Mutations in a minibinder against a UspA domain-containing protein

The target is a UspA domain-containing protein from seed plants (Spermatophyta).

Target sequence: MAASSSEKQVVVIGIDDSEQSTYALNWALDNFFPSPIFKLVLIHSRPTATSAVGFAGPAAEVLPIVDSDLRKIGARVLETAKQLCINKSVNDVTAEVVEGDPRNVLCDAVDKYRAAMLVVGSHGYGAIKRAVLGSVSDYCAHHAHCTVMIVKKPKIKH

Starting binder sequence: MKRFTLEVSLETGEVFIVVFSKKDPTEREEEEINKTALNFLLRLLGVPTKPSDSVETLFEMAKNHPQVKEIDLYSTN

Structure prediction before any mutation:
Amino acid sequence: MAASSSEKQVVVIGIDDSEQSTYALNWALDNFFPSPIFKLVLIHSRPTATSAVGFAGPAAEVLPIVDSDLRKIGARVLETAKQLCINKSVNDVTAEVVEGDPRNVLCDAVDKYRAAMLVVGSHGYGAIKRAVLGSVSDYCAHHAHCTVMIVKKPKIKH
Amino acid sequence: MKRFTLEVSLETGEVFIVVFSKKDPTEREEEEINKTALNFLLRLLGVPTKPSDSVETLFEMAKNHPQVKEIDLYSTN
Repeated sequence: MAASSSEKQVVVIGIDDSEQSTYALNWALDNFFPSPIFKLVLIHSRPTATSAVGFAGPAAEVLPIVDSDLRKIGARVLETAKQLCINKSVNDVTAEVVEGDPRNVLCDAVDKYRAAMLVVGSHGYGAIKRAVLGSVSDYCAHHAHCTVMIVKKPKIKH
Repeated sequence: MKRFTLEVSLETGEVFIVVFSKKDPTEREEEEINKTALNFLLRLLGVPTKPSDSVETLFEMAKNHPQVKEIDLYSTN
């Protein structure tokens, strides 16, 4: 069967507030998007308030405050990413914030948008998010229903 | 589930890994998966390709490119 390639290819990029995410997004913008055959979808997985505080204590009255903060952070992440796209003359961008575990959110987004490629950074360095970001690229490489590009920010020698 | 991997390091020091997993792929599907990964790399390198280029041709083009330090294309079950 001959391959069909008449449709634009969707690239989903997972974003958050980490240096690794920013590196991966800039890399993708520089390397995919002189080409007109790609469409860009930005996905930010926003953690639940419960997962962000890491416990199920008597914090019922704290959860709405944490949830509000997480929503503000997510909106900022998305706007910053959109501005990066505009700065590189990539204007036709779909951007979405989805609440949940980034492993599931990103894999579901691949299916939703019929993505040809998922781009993720290899390692996040934000203290609060470090554990989650450390496992996301490995999970996506094993489970996403498309090609997964893992972009590693170069390390500085000692 | 069969996993197709393209691992690349460039003379710039950049490293990236392209992975695709598919359950019970046909030989034609395997070929297209590998072509897709190689075409992506070659496009990144500014190398034009043709739809008729084989996986072998695409791999040799990438392997011989001056900016490619190390490249490996393989699959695992």

All structures and binding effects described here are computed, not measured.

1. Problem: The starting binder is our first template. Its helix residue Arg43 hydrogen-bonds to target Ser35 and rests against target Phe38. What does glutamine in place of Arg43 do? Solution: Predicted binding is essentially unchanged, so the template stays. Gln43 touches target Ile37 instead, suggesting that arginine's contacts are replaceable.

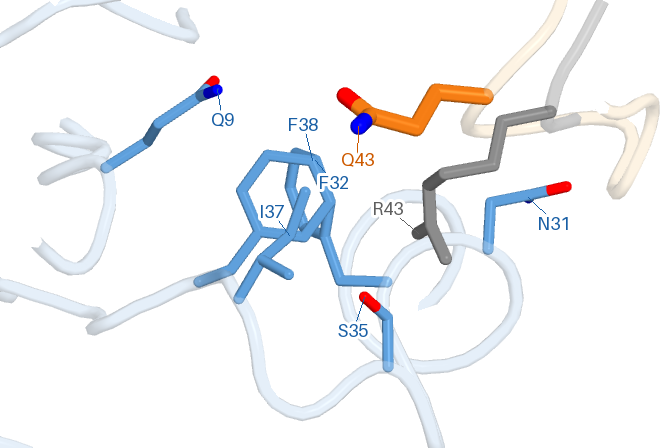
Glutamine (orange) in place of Arg43 (gray), with target residues including Ser35, Ile37 and Phe38 in blue. In every panel, a dashed line is a polar contact in that particular model; the text counts only contacts that most of the models share.

2. Problem: Val19, on the binder's second strand, touches target Ala141 and shares a backbone hydrogen bond with target Val148. How does asparagine in place of Val19 fare? Solution: Predicted affinity is lower. The model cannot dock this variant with confidence, but a polar amide plausibly suits these nonpolar neighbours less than valine does.

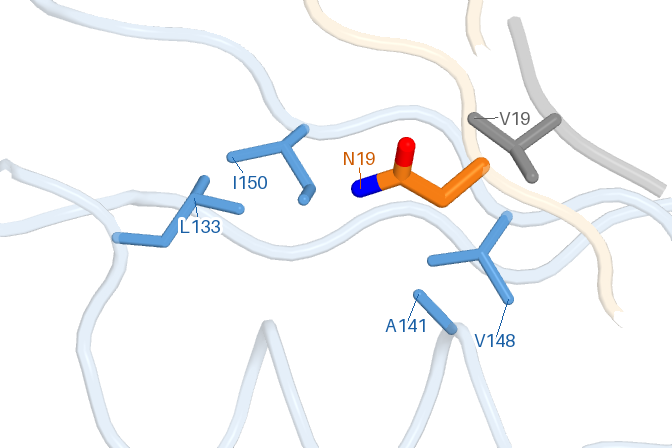
Asparagine in place of Val19, near target Ala141, Val148 and Ile150.

3. Problem: Return to the binder arginine beside target Ser35 and Phe38. What about phenylalanine in place of Arg43? Solution: The mutation is predicted to strengthen binding, and this variant becomes the template. Phe43 keeps the Phe38 contact without the hydrogen bond, while binder Val18 loosens against target Met149. An aromatic ring is probably a better partner for Phe38 than a charged chain.

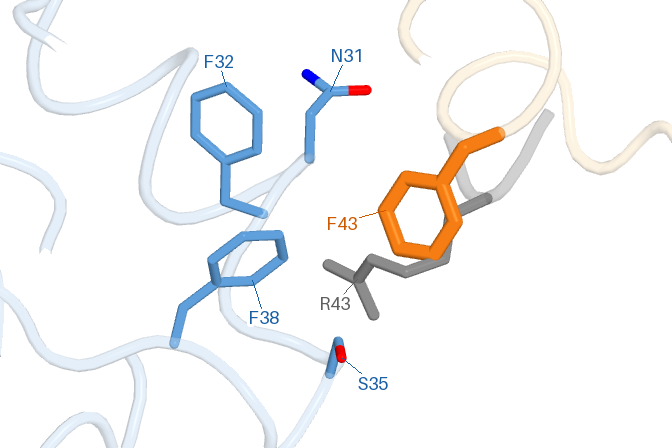
Phenylalanine in place of Arg43, near target Phe32, Ser35 and Phe38.

4. Problem: Binder Ser21, on the second strand, hydrogen-bonds to the backbone of target Ala141 and touches target His142. What follows from methionine in place of Ser21? Solution: Predicted binding is greatly reduced, and no reliable arrangement of the complex emerges. Methionine lacks the hydroxyl for that bond and may be too long for the space.

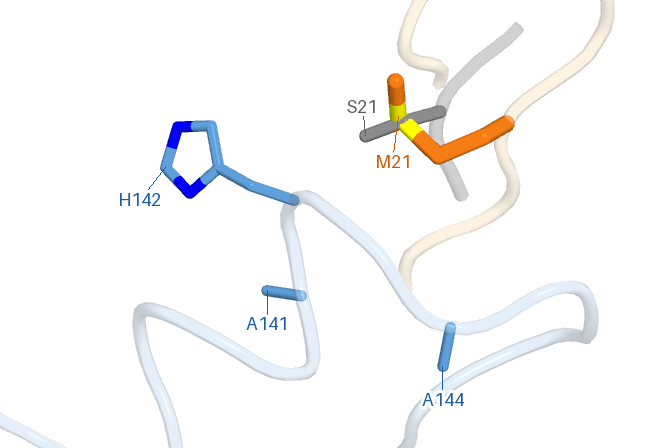
Methionine in place of Ser21, near target Ala141, His142 and Ala144.

5. Problem: Glu70, on the binder's third strand, only grazes target Ile128. Does tyrosine in place of Glu70 matter? Solution: This variant is less likely to bind, by the model. Its placement is uncertain, and glutamate's faint contact does not explain the loss.

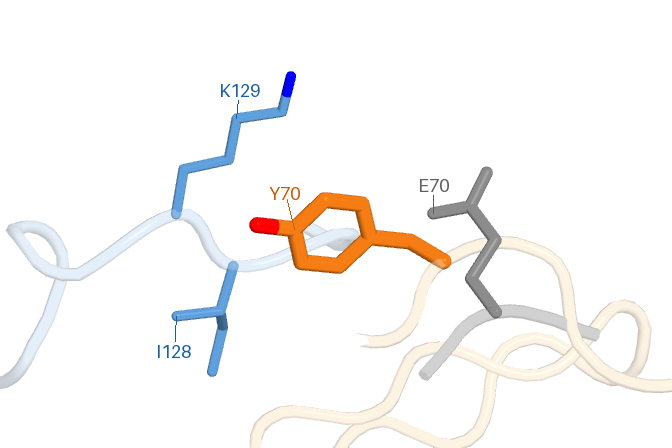
Tyrosine in place of Glu70, near target Ile128 and Lys129.

6. Problem: Arg3, on the binder's first strand, forms a salt bridge with target Asp138. What would you expect from phenylalanine in place of Arg3? Solution: It is predicted to impair binding. The model settles on no convincing complex, perhaps because an uncharged ring cannot pair with the aspartate.

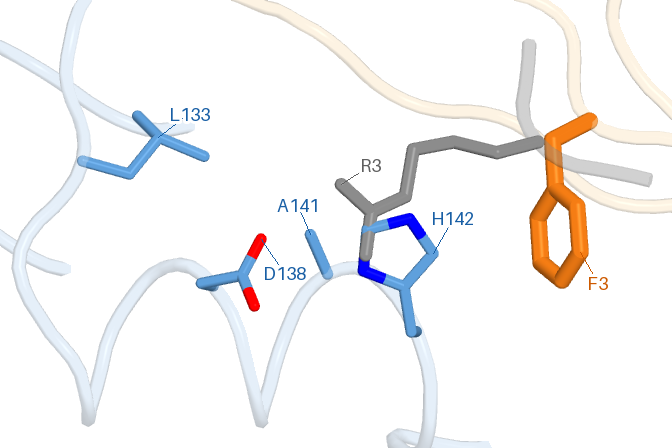
Phenylalanine in place of Arg3, near target Asp138 and His142.

7. Problem: Phe16, on the binder's second strand, nestles against target Trp27, Met149 and Val151. What happens with tyrosine in place of Phe16? Solution: Predicted affinity is far lower, with no dependable binding position. The added hydroxyl probably brings unwelcome length and polarity into a hydrophobic patch.

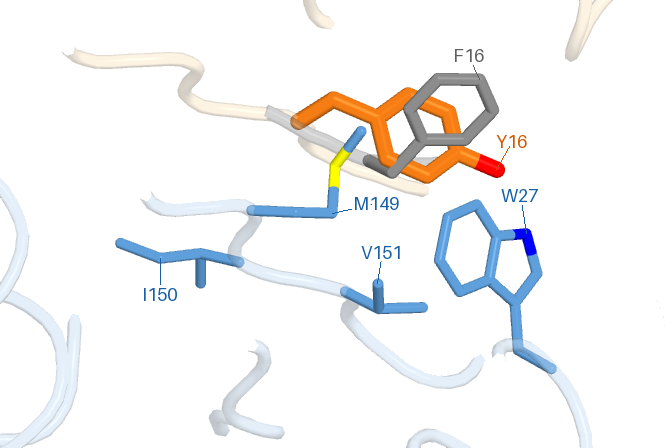
Tyrosine in place of Phe16, near target Trp27, Met149 and Val151.

8. Problem: Tyr74, on the binder's third strand, lies against Arg130 in a target loop. How does tryptophan in place of Tyr74 compare? Solution: The mutation is predicted to weaken binding. Trp74 still meets Arg130, so the contacts leave the reason open.

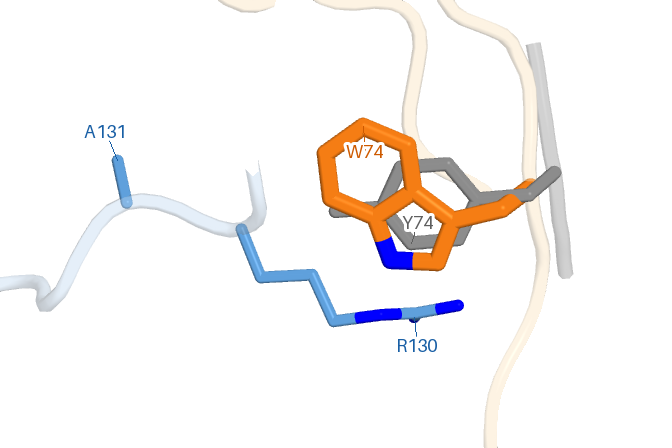
Tryptophan in place of Tyr74, near target Arg130 and Ala131.

9. Problem: Leu44, on the binder's helix, contacts Trp27, Asn31 and Phe32 on a target helix. What is the effect of threonine in place of Leu44? Solution: Predicted binding is reduced. Thr44 keeps the same neighbours, and binder Arg3 gains contact with target His142. The shorter, more polar side chain may cover the target's rings less well.

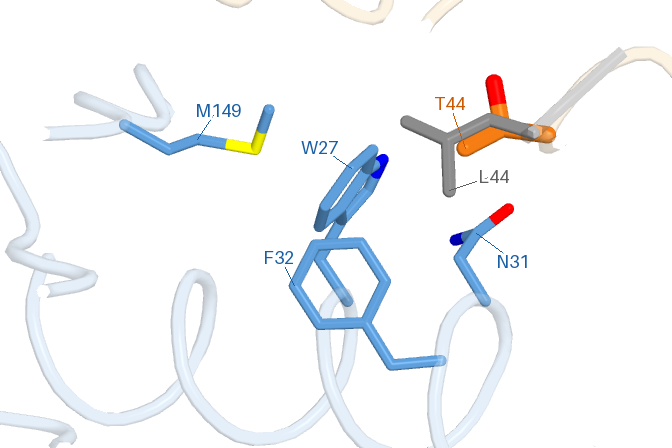
Threonine in place of Leu44, near target Trp27, Asn31 and Phe32.

10. Problem: At the same site, facing target Trp27, Asn31 and Phe32, what does tyrosine in place of Leu44 do? Solution: Predicted affinity is lower. Tyr44 retains Trp27 and Asn31 but loses Phe32, although binder Val18 regains its fit against target Met149. The rigid ring may fit this template less comfortably than leucine.

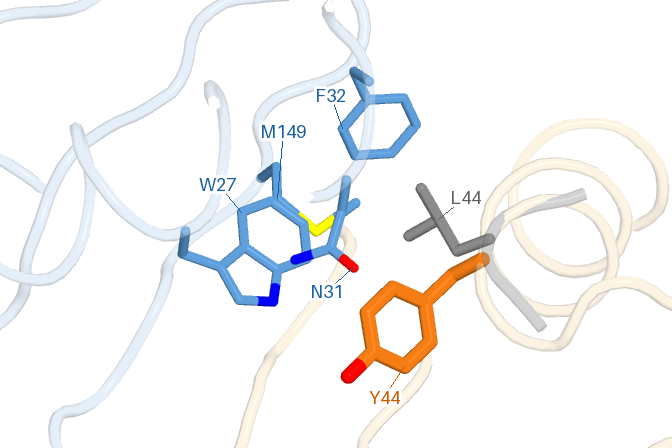
Tyrosine in place of Leu44, near target Trp27, Asn31 and Phe32.

11. Problem: The template's Phe43 leans on target Phe38. How does the model respond to tyrosine in place of Phe43? Solution: It finds the variant less likely to bind. Tyr43 has no lasting target contact, and binder Leu44 loses target Phe32. The hydroxyl may favor a ring position away from the nonpolar surface.

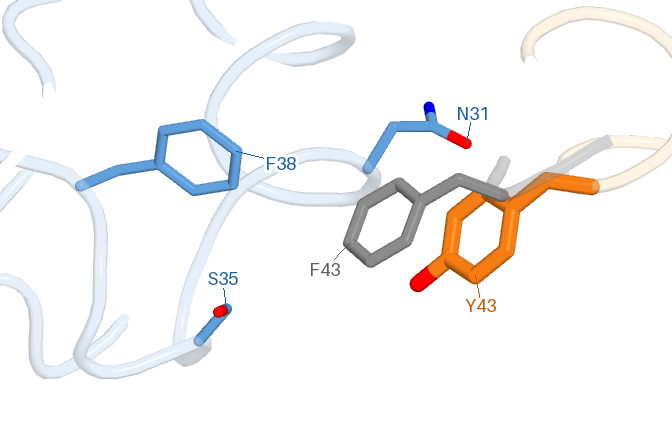
Tyrosine in place of Phe43, near target Asn31, Ser35 and Phe38.

12. Problem: Phe20, on the binder's second strand, touches target Cys146. What comes of leucine in place of Phe20? Solution: This is predicted to impair binding. Leu20 meets target Thr147 instead, and binder Ser21 loses contact with target His142. The ring may help seat this end of the strand.

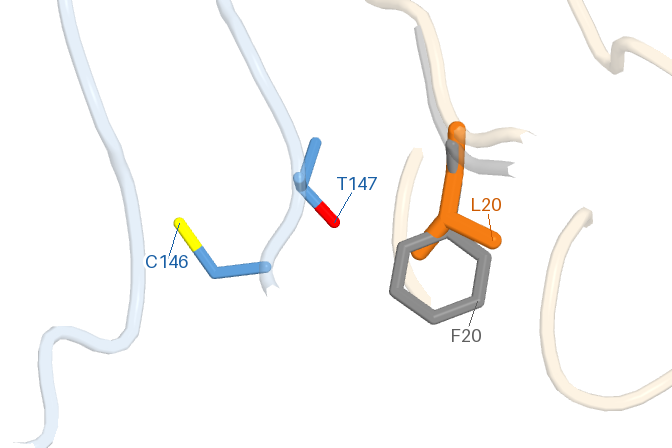
Leucine in place of Phe20, near target Cys146 and Thr147.

13. Problem: Val18, midway along that binder strand, lightly brushes target Thr147, Val148 and Met149. What about phenylalanine in place of Val18? Solution: Predicted binding is greatly improved, making this the template. Phe18 presses against target Met117, Thr147 and Met149. Binder Phe20 also gains target His145, and binder Phe43 gains target Phe32. The ring likely fills hydrophobic space that valine leaves empty.

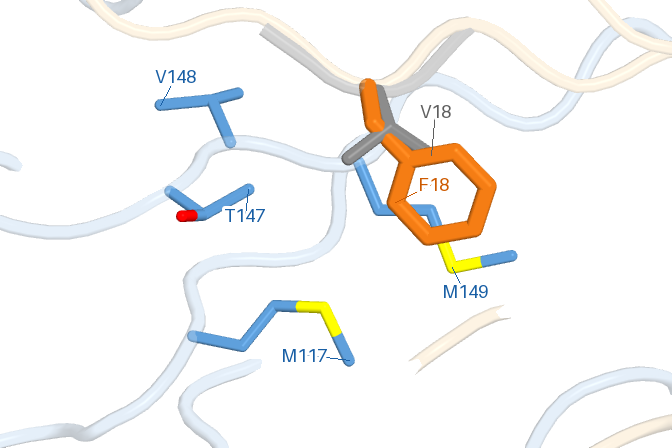
Phenylalanine in place of Val18, near target Met117, Thr147 and Met149.

14. Problem: Binder Phe16 still sits against target Trp27, Met149 and Val151. How does leucine in place of Phe16 fare? Solution: Predicted affinity is higher, and the mutation joins the template. Leu16 keeps those partners, while binder Glu14 gains a hydrogen bond to target Tyr23 and contact with both Tyr23 and Trp27. Binder Phe40 loses target Phe38. A smaller, still nonpolar side chain may let the strand settle closer.

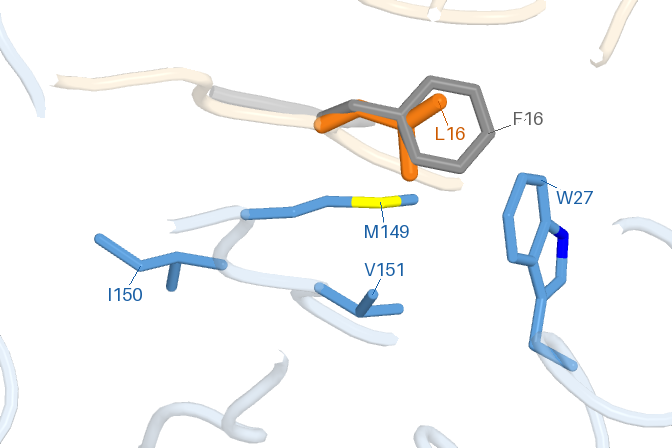
Leucine in place of Phe16, near target Trp27, Met149 and Val151.

15. Problem: Binder Leu44 now touches target Met149 as well as Trp27, Asn31 and Phe32. What does tyrosine in place of Leu44 do on this template? Solution: Predicted binding is about the same, so leucine stays. Tyr44 keeps all but Met149; binder Phe40 regains target Phe38, while binder Phe18 loses target Met117. These shifts may offset each other, and the contrast with step 10 suggests that a mutation's effect depends on its surroundings.

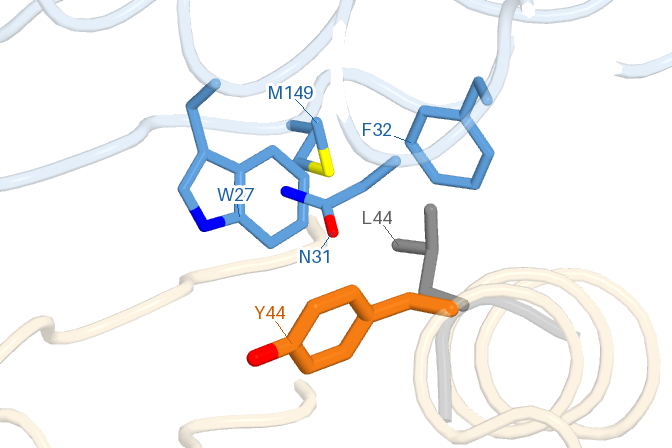
Tyrosine in place of Leu44, near target Trp27, Asn31, Phe32 and Met149.

16. Problem: Ser9, on the binder's first strand, scarcely reaches target Ile128. What follows from leucine in place of Ser9? Solution: Predicted affinity holds roughly level, and the template stays. Leu9 makes no consistent target contact, so this position probably lies at the edge of the interface.

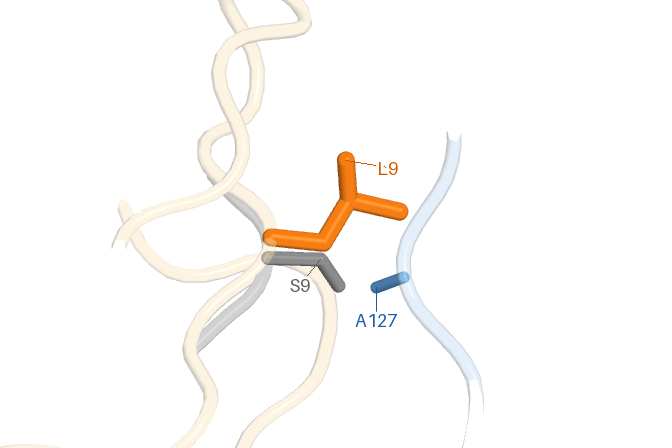
Leucine in place of Ser9, near target Ala127.

The best design is the template from step 14, carrying Leu16, Phe18 and Phe43. By the model, it is far more likely to bind than the starting design, and its interface is predicted with confidence.

Final binder sequence: MKRFTLEVSLETGEVLIFVFSKKDPTEREEEEINKTALNFLLFLLGVPTKPSDSVETLFEMAKNHPQVKEIDLYSTN

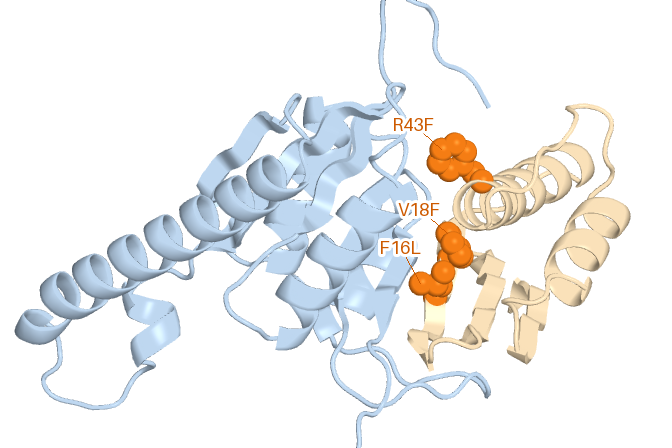
The whole final complex, with the target pale blue, the binder pale orange and the side chains that differ from the start as orange spheres.

What, then, does this target want? The predictions favor a binder strand whose Val15, Ile17 and Val19 pair through the backbone with target Lys152, Ile150 and Val148. Along it, they favor leucine at 16 beside target Trp27, phenylalanine at 18 against target Met117 and Met149, nonpolar valine at 19, a ring at 20 and a small hydrogen-bonding serine at 21. On the binder's helix, they favor phenylalanine at 43 against target Phe38 and leucine at 44, where tyrosine is tolerated only on the later template.

The predictions also favor keeping binder Arg3 opposite target Asp138, along with binder Glu70 and Tyr74, whose roles are less clear. They argue most strongly against tyrosine at binder position 16 and methionine at 21, and also against asparagine at 19, leucine at 20, tyrosine at 43 and threonine at 44.